# Shaping an antibody against an Smr domain-containing protein

The target is an Smr domain-containing protein from Poribacteria bacterium.

Target sequence: MKVLDLHGVRHKEVSGLVENLIHSSKEPIFKIIVGNSNRMLELVSEVLVKHSFKYDYENWSNMGAIVAYKDIE

Starting antibody Fv, numbered sequentially along each chain: VH: QVQLVQSGAEVKKPGESLKISCKGSGYRFEVHSLGWVRQKPGKGLEWVGIIFPYDSTTRYSPSFQGLVTFSADKSSSTAYLQWSSLQASDTAIYYCARGGVRTRDPNGNVWGQGTTVTVSS VL: QSVLTQPPSASGTPGQRVTISCSGGSSNIGSNWVNWYQQLPATAPKLLIYNNNKRPSGVSDRFSGSKSGTSASLAISGLQSVDEADYFCAAYDNSLGALLFGGGTKLTVL

In silico complex, binder last:
């Protein structure tokens, strides 16, 4: 599973990195480390929603990570 | 509906091995971590650890490290909790649970019915 | 293993408001979100409050959660006999790398 770590990434670069992750991934599942920043999550979620991904925080841990995936019909 | 169904009660002797199961349905099993929680008779809840079934990444509570093993089978949507050598102190109800302490989807927080494990000579 | 501190019991009469405290430290409640679980007799726990103060659908608005510093609180207003249960708080501890539960509070409705 691909992991994108956004620590230290400027907000203006976030959308492009998430787009590249989605485009370059053959599997519609990946992890994005957003930390505790609501702004970072907003930027990431805009791209994820645009591409019809669902996402939630990685459970039982406070690493500030989300798992993004598409449902299987 | 999201559902977790656990294997039936077990009565074992000290030193025996055991593998109990938790089968998920109604959701994409492999993309959600699954937690294991122990409750000894008359006592509170204890976190045993978690598994992320997609890649089998595991995290054990320090109190359980080396004492149990988690595994998951993505193709059957089933997670397992395993002991190589049971002790009487392992007598408890063991729950599997979906959903973390940090979530955007609270209706996906579901617990299995529990598996009662009794270890006695 | 460390636990979050809860009073072992609480009680109230029908219609009262009752609070249950959950005390921890900077590495758990102080840094992480708190969940509350209700465990009715002989049943599995059920999520009651998540992310400090939010309710899942289907949970009565008589239940509310709050967090301040390293402590959390569950409040139950309009107490009813069906509220008799064990209540557990939970929070991840960054220092231990483990999820902590509180010791549990047995609520009795008199």

All structures and binding outcomes here are computed predictions, not laboratory measurements.

## Heavy-chain CDR-H2

Does heavy-chain F52D hurt predicted binding? Yes, it does. The phenylalanine rests against target M1 and V67. Aspartate gives up both for a salt bridge with target K31, and also lands near the like-charged target E58. The new charge pair apparently cannot repay the lost hydrophobic contact and the repulsion.

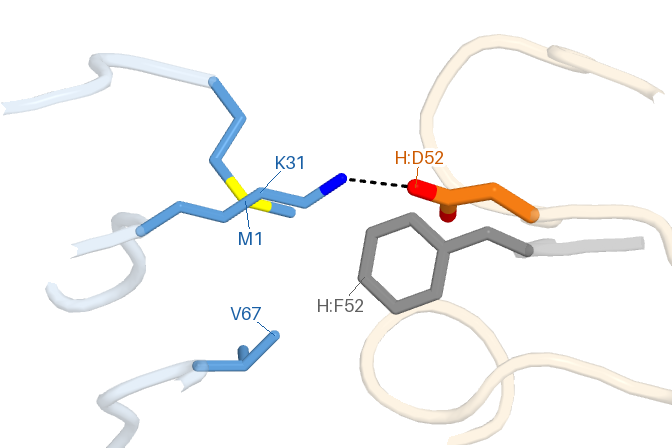
Heavy-chain F52D near target M1, K31 and V67, with the old side chain gray, the new one orange and target residues blue. Throughout, dashed lines are the polar contacts of just the one model drawn; the description keeps to bonds found in a majority of the models.

Tighter or looser binding after heavy-chain I50T? Tighter, the prediction says. Isoleucine and threonine both lie against target W60, so the contacts alone do not explain the gain; perhaps the smaller side chain leaves the tryptophan more room. This variant becomes the best design so far.

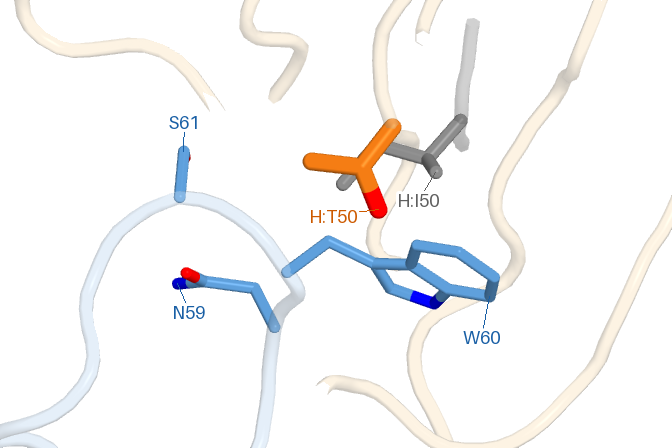
Heavy-chain I50T beside target N59, W60 and S61.

## Across the heavy- and light-chain loops

Would you expect heavy-chain T50I and T103S, with light-chain N94S, to help the binder engage the target? No, they should hinder it. Heavy-chain S103 loses the threonine's hydrogen bond to target D56, while light-chain position 94 makes no lasting contact either way. The restored isoleucine touches target N59 and W60 but undoes the previous gain, making it a plausible contributor.

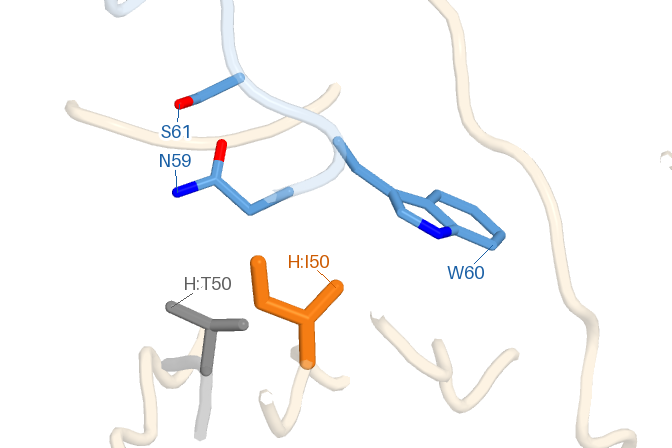
Heavy-chain T50I beside target N59, W60 and S61.

True or false: the variant with heavy-chain F52Y, R102L and T103S binds less tightly than the best design so far. True, and by a wide predicted margin. The tyrosine keeps the old contacts and adds target I29. In CDR-H3, however, leucine cannot make the arginine's hydrogen bond to target N36, and serine makes none to target D56. The binder shifts, and heavy-chain R104 loses its bonds to target Y55 and D56. No single swap can be blamed.

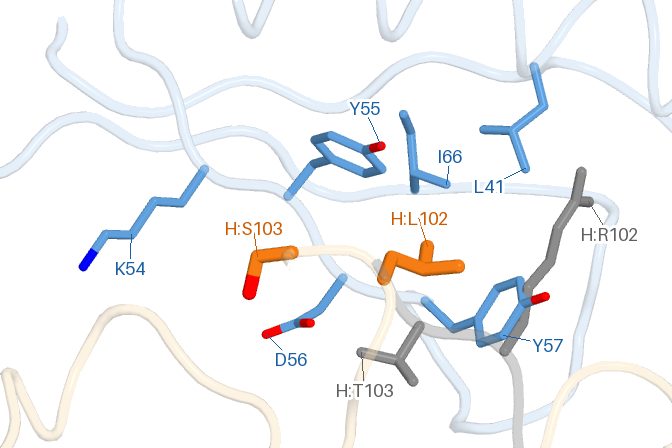
Heavy-chain R102L and T103S near target Y55, D56 and Y57, with the old binder laid onto the new pose.

Following heavy-chain Y54K, G100L and R104Q, how does the binder compare with the best design so far? It is predicted to bind far worse. The swaps remove heavy-chain Y54, which meets target M1, E27 and I29, and heavy-chain R104, which holds target Y55 through Y57. They also add bulk near target W60. The variant has no reliable modelled placement, so its new contacts cannot be read.

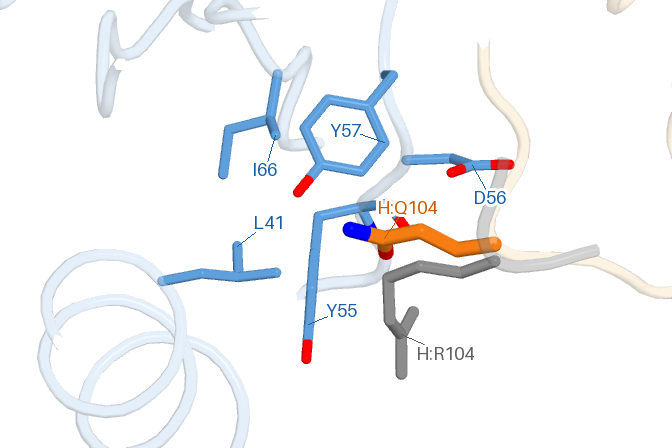
Heavy-chain R104Q near target Y55, D56 and Y57, with the variant laid onto the earlier design's pose.

Weaker or stronger: the binder with heavy-chain E30L and L34R plus light-chain L99G? Weaker, as modelled. The two heavy-chain positions only graze the target to begin with, whereas light-chain L99 presses on target W60, a contact glycine cannot supply. The binder moves, and heavy-chain R28 lets go of target K70 and I72.

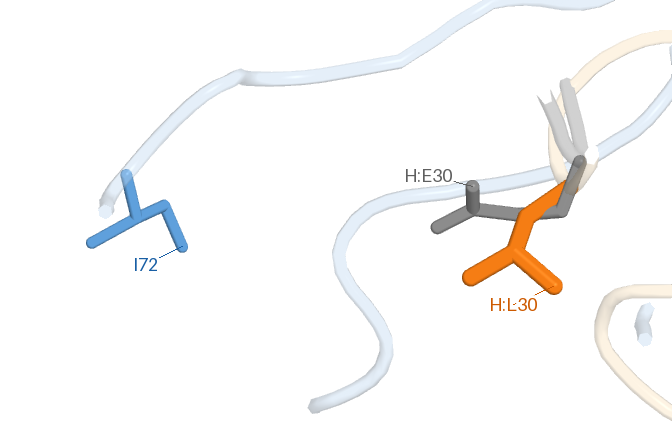
Heavy-chain E30L near target I72.

## Light-chain CDR-L3

Does light-chain Y92V hurt binding? No, predicted binding is essentially unchanged. Valine keeps the tyrosine's contact with target S61 and also reaches target M63, suggesting that the aromatic ring is dispensable here. The best design so far keeps its tyrosine.

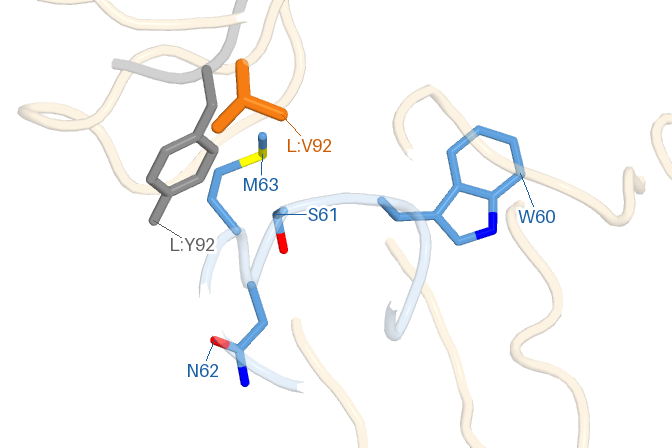
Light-chain Y92V beside target W60, S61, N62 and M63.

Tighter or looser binding after light-chain L99G alone? Looser, by prediction. The leucine's contact with target W60 again disappears and the binder shifts, this time costing heavy-chain R102 its bond to target N36 and heavy-chain R104 its hold on the target Y55 side chain. Leucine probably helps seat the tryptophan, and its loss could account for the earlier triple swap's setback.

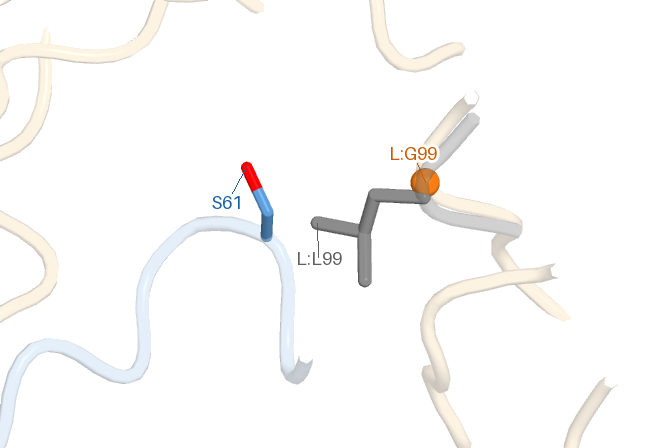
Light-chain L99G near target S61, with the old binder laid onto the new pose.

## Heavy-chain CDR-H3 and its neighbors

Would you expect heavy-chain V101M, R102G and T103S to help engagement? Yes, they should help greatly. Where valine made no stable contact, methionine lies against target W60 and M63. Glycine gives up the arginine's contacts with target N36 and Y57, but the backbones of both new residues hydrogen-bond to target N59. Serine keeps the bond to target D56, and heavy-chain R59 gains one to the target N59 backbone.

The loop seems to fit more closely, with a flexible glycine letting its backbone do the bonding. Credit belongs to the set, especially as T103S also appeared in two weaker variants. All three swaps join I50T in the best design so far.

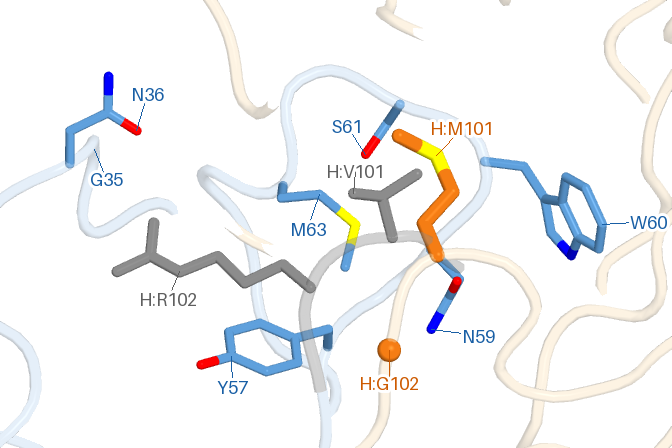
Heavy-chain V101M and R102G near target N36, Y57, N59, W60 and M63.

True or false: the variant with heavy-chain H32M, S33N and T50M binds less tightly than the best design so far. True, much less tightly in the prediction. M32 still touches target Y69 but loses histidine's hydrogen bond to it. N33 trades a bond to the target E58 backbone for bonds to target N59 and S61, and M50 stays against target W60. The binder shifts and heavy-chain R59 loses its bonds to the target backbone, perhaps because the longer side chains crowd this region.

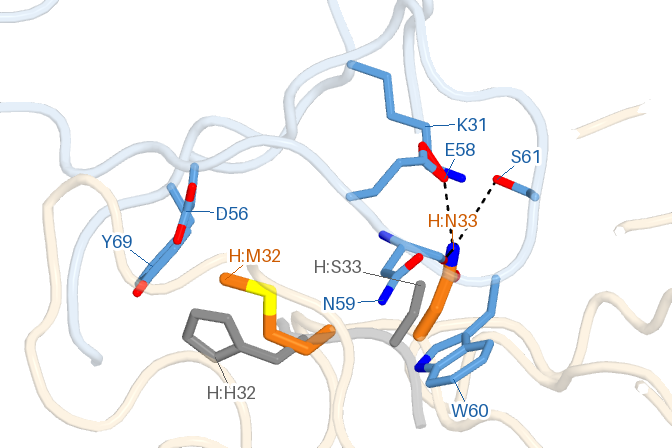
Heavy-chain H32M and S33N near target E58, N59, W60, S61 and Y69.

Following heavy-chain G100Y, how does the binder compare with the best design so far? Its computed binding is far worse. The glycine's backbone hydrogen-bonds to target N59; tyrosine loses that bond and leans on target Y57 instead. The binder shifts and heavy-chain R59 again lets go. A ring probably cannot fit where the loop approaches so closely.

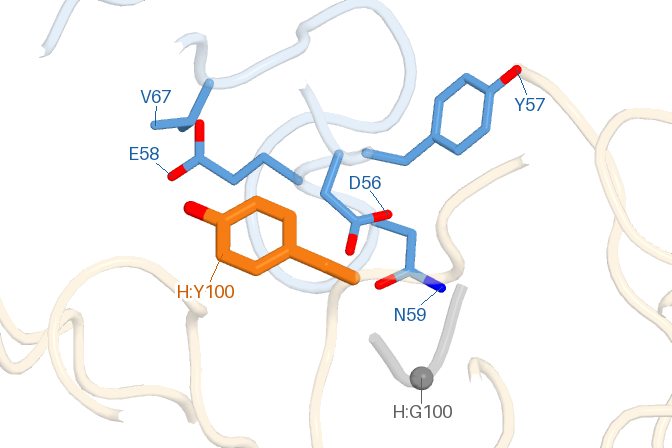
Heavy-chain G100Y near target D56, Y57, E58 and N59, with the old binder laid onto the new pose.

Weaker or stronger: the binder with heavy-chain S103Y? Much weaker, as predicted. Serine's hydrogen bond to target D56 gives way to a ring contact with target Y57. The binder moves, and heavy-chain R59 and M101 both lose their bonds to target N59. Tyrosine has a hydroxyl too, but presumably holds it too far out to replace that of serine or threonine.

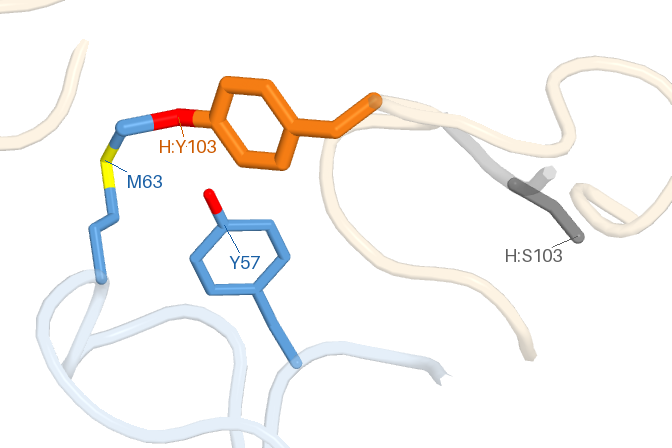
Heavy-chain S103Y near target Y57 and M63, with the old binder laid onto the new pose.

Do heavy-chain R28K and R104T, with light-chain W33Y, hurt binding? Yes, the modelled loss is large. Lysine keeps neither of the arginine's contacts, with target K70 and I72, despite having the same charge. Threonine still bonds to the target Y55 backbone but loses target D56 and Y57. The light-chain tyrosine stays on target M63 while leaving target Y57 for N38. The binder shifts, and the three effects cannot be separated.

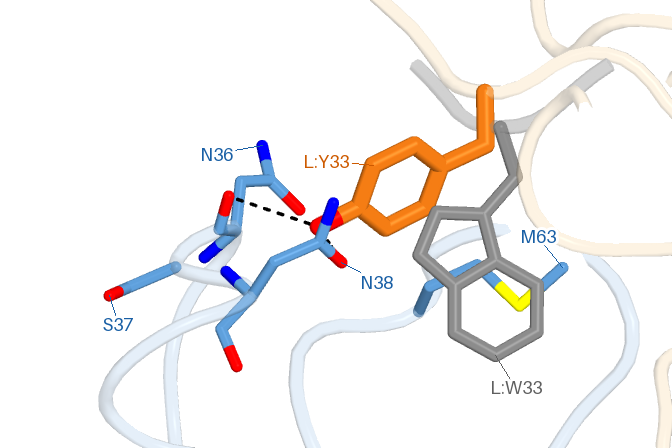
Light-chain W33Y near target N36, S37, N38 and M63, with the old binder laid onto the new pose.

Tighter or looser binding after heavy-chain G100R? Far looser, the prediction says. Like tyrosine, arginine meets target Y57 and forfeits the backbone bond to target N59. As the binder moves, heavy-chain W47 and R59 lose target W60. Two chemically different side chains give the same result, which points to size as the problem.

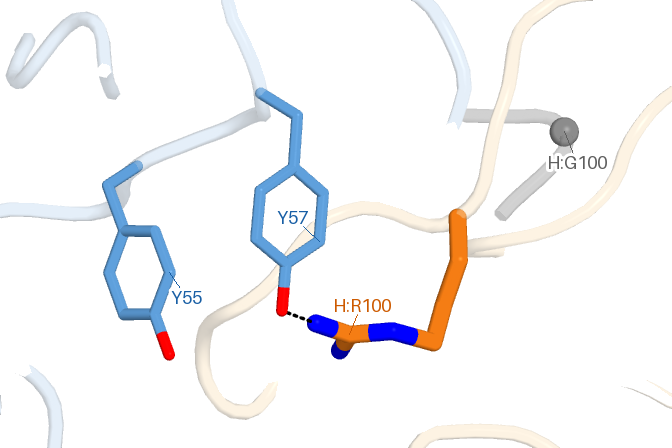
Heavy-chain G100R near target Y55 and Y57, with the old binder laid onto the new pose.

Would you expect heavy-chain G35R to help engagement? No, it should hinder it severely. Glycine only brushes target W60, and arginine finds no lasting partner. Yet the binder shifts, and heavy-chain framework residues V37 and W47 both lose the tryptophan. The glycine's likely value is the space it leaves for that ring.

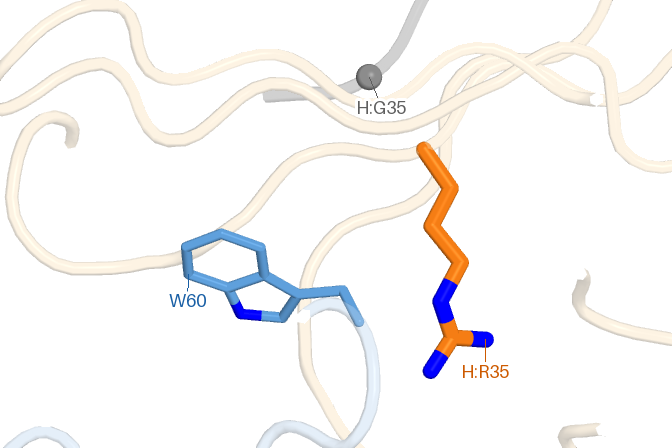
Heavy-chain G35R beside target W60.

True or false: the variant with heavy-chain R104Q alone binds less tightly than the best design so far. True, with a large predicted drop. Arginine hydrogen-bonds to target Y55, lies against target Y55 and Y57, and bonds to target D56 through its own backbone. Glutamine retains none of this. A long side chain with a flat, positive tip probably suits the two aromatic rings better than a shorter, neutral one.

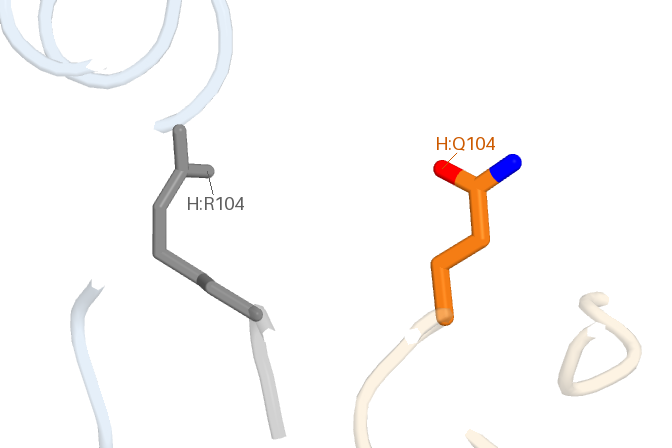
Heavy-chain R104Q, with the old binder laid onto the new pose and no target residue close enough to draw.

Following heavy-chain R98M, how does the binder compare with the best design so far? It is expected to bind far worse. Arginine only skims target D56 and methionine only skims target W60, so direct contacts explain little. The binder shifts, and heavy-chain F52, Y54 and R59 all lose contacts. This arginine at the base of CDR-H3 may support the loop's shape.

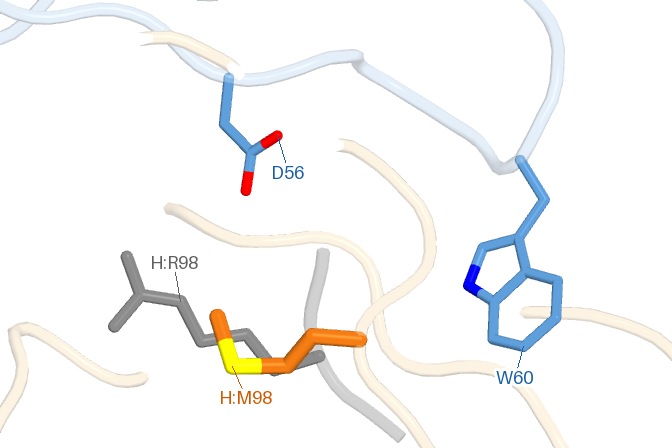
Heavy-chain R98M near target D56 and W60, with the old binder laid onto the new pose.

Weaker or stronger: the binder with heavy-chain V31F and G102S plus light-chain Y92Q? Far weaker, as computed. Phenylalanine adds target P28 to valine's contacts with target I29 and Y69, and glutamine gains a hydrogen bond to the target S61 backbone. Serine, however, loses glycine's backbone bond to target N59. The binder shifts, breaking the bonds from heavy-chain R28 to target K70 and heavy-chain H32 to target Y69. The local gains evidently do not compensate, though no one swap can be singled out.

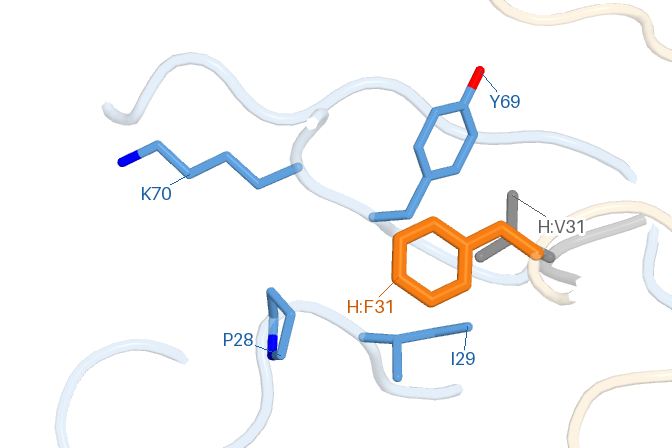
Heavy-chain V31F beside target P28, I29, Y69 and K70.

## The whole interface

The best design overall carries heavy-chain I50T, V101M, R102G and T103S. It is predicted to bind far better than the starting antibody, with a confidently modelled interface.

Final sequence: VH: QVQLVQSGAEVKKPGESLKISCKGSGYRFEVHSLGWVRQKPGKGLEWVGTIFPYDSTTRYSPSFQGLVTFSADKSSSTAYLQWSSLQASDTAIYYCARGGMGSRDPNGNVWGQGTTVTVSS VL: QSVLTQPPSASGTPGQRVTISCSGGSSNIGSNWVNWYQQLPATAPKLLIYNNNKRPSGVSDRFSGSKSGTSASLAISGLQSVDEADYFCAAYDNSLGALLFGGGTKLTVL

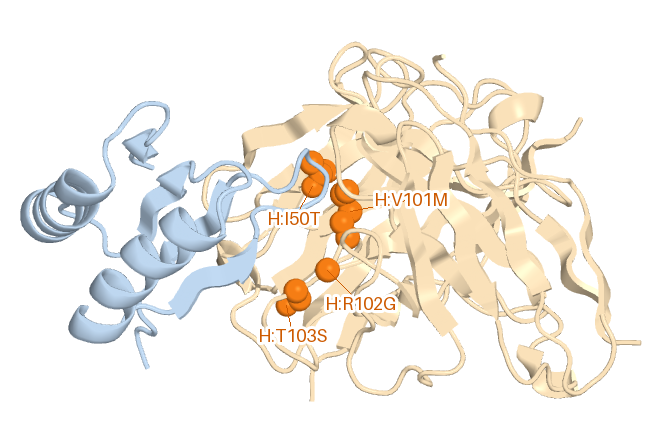
The final complex, with the target pale blue, the binder pale orange and the side chains that differ from the start as orange spheres.

What does this target want from a binder? The predictions favor a roomy, largely hydrophobic pocket for target W60, lined by heavy-chain V37, W47, T50, A97 and M101 and light-chain L99. Heavy-chain G35 appears to keep that pocket open, and threonine does better than isoleucine at heavy-chain position 50.

Along target Y55 through N59, they favor a close-fitting CDR-H3. Heavy-chain G100, M101 and G102 bond to target N59 through their backbones, a small hydroxyl at heavy-chain 103 serves target D56, and heavy-chain R104 meets the two tyrosines. Heavy-chain R98 is worth keeping despite its slight contact.

Around this core, heavy-chain F52 and Y54 supply aromatic rings for the patch formed by target M1, E27, I29 and V67. Heavy-chain R28, H32 and R59 add hydrogen bonds, though their individual worth is untested, while light-chain position 92 tolerates valine.

The predictions argue against aspartate at heavy-chain 52, bulk at heavy-chain 35, 100 or 103, and shortening heavy-chain R104 or light-chain L99. Above all, they disfavor gaining a local contact at the price of unseating the rest of the interface.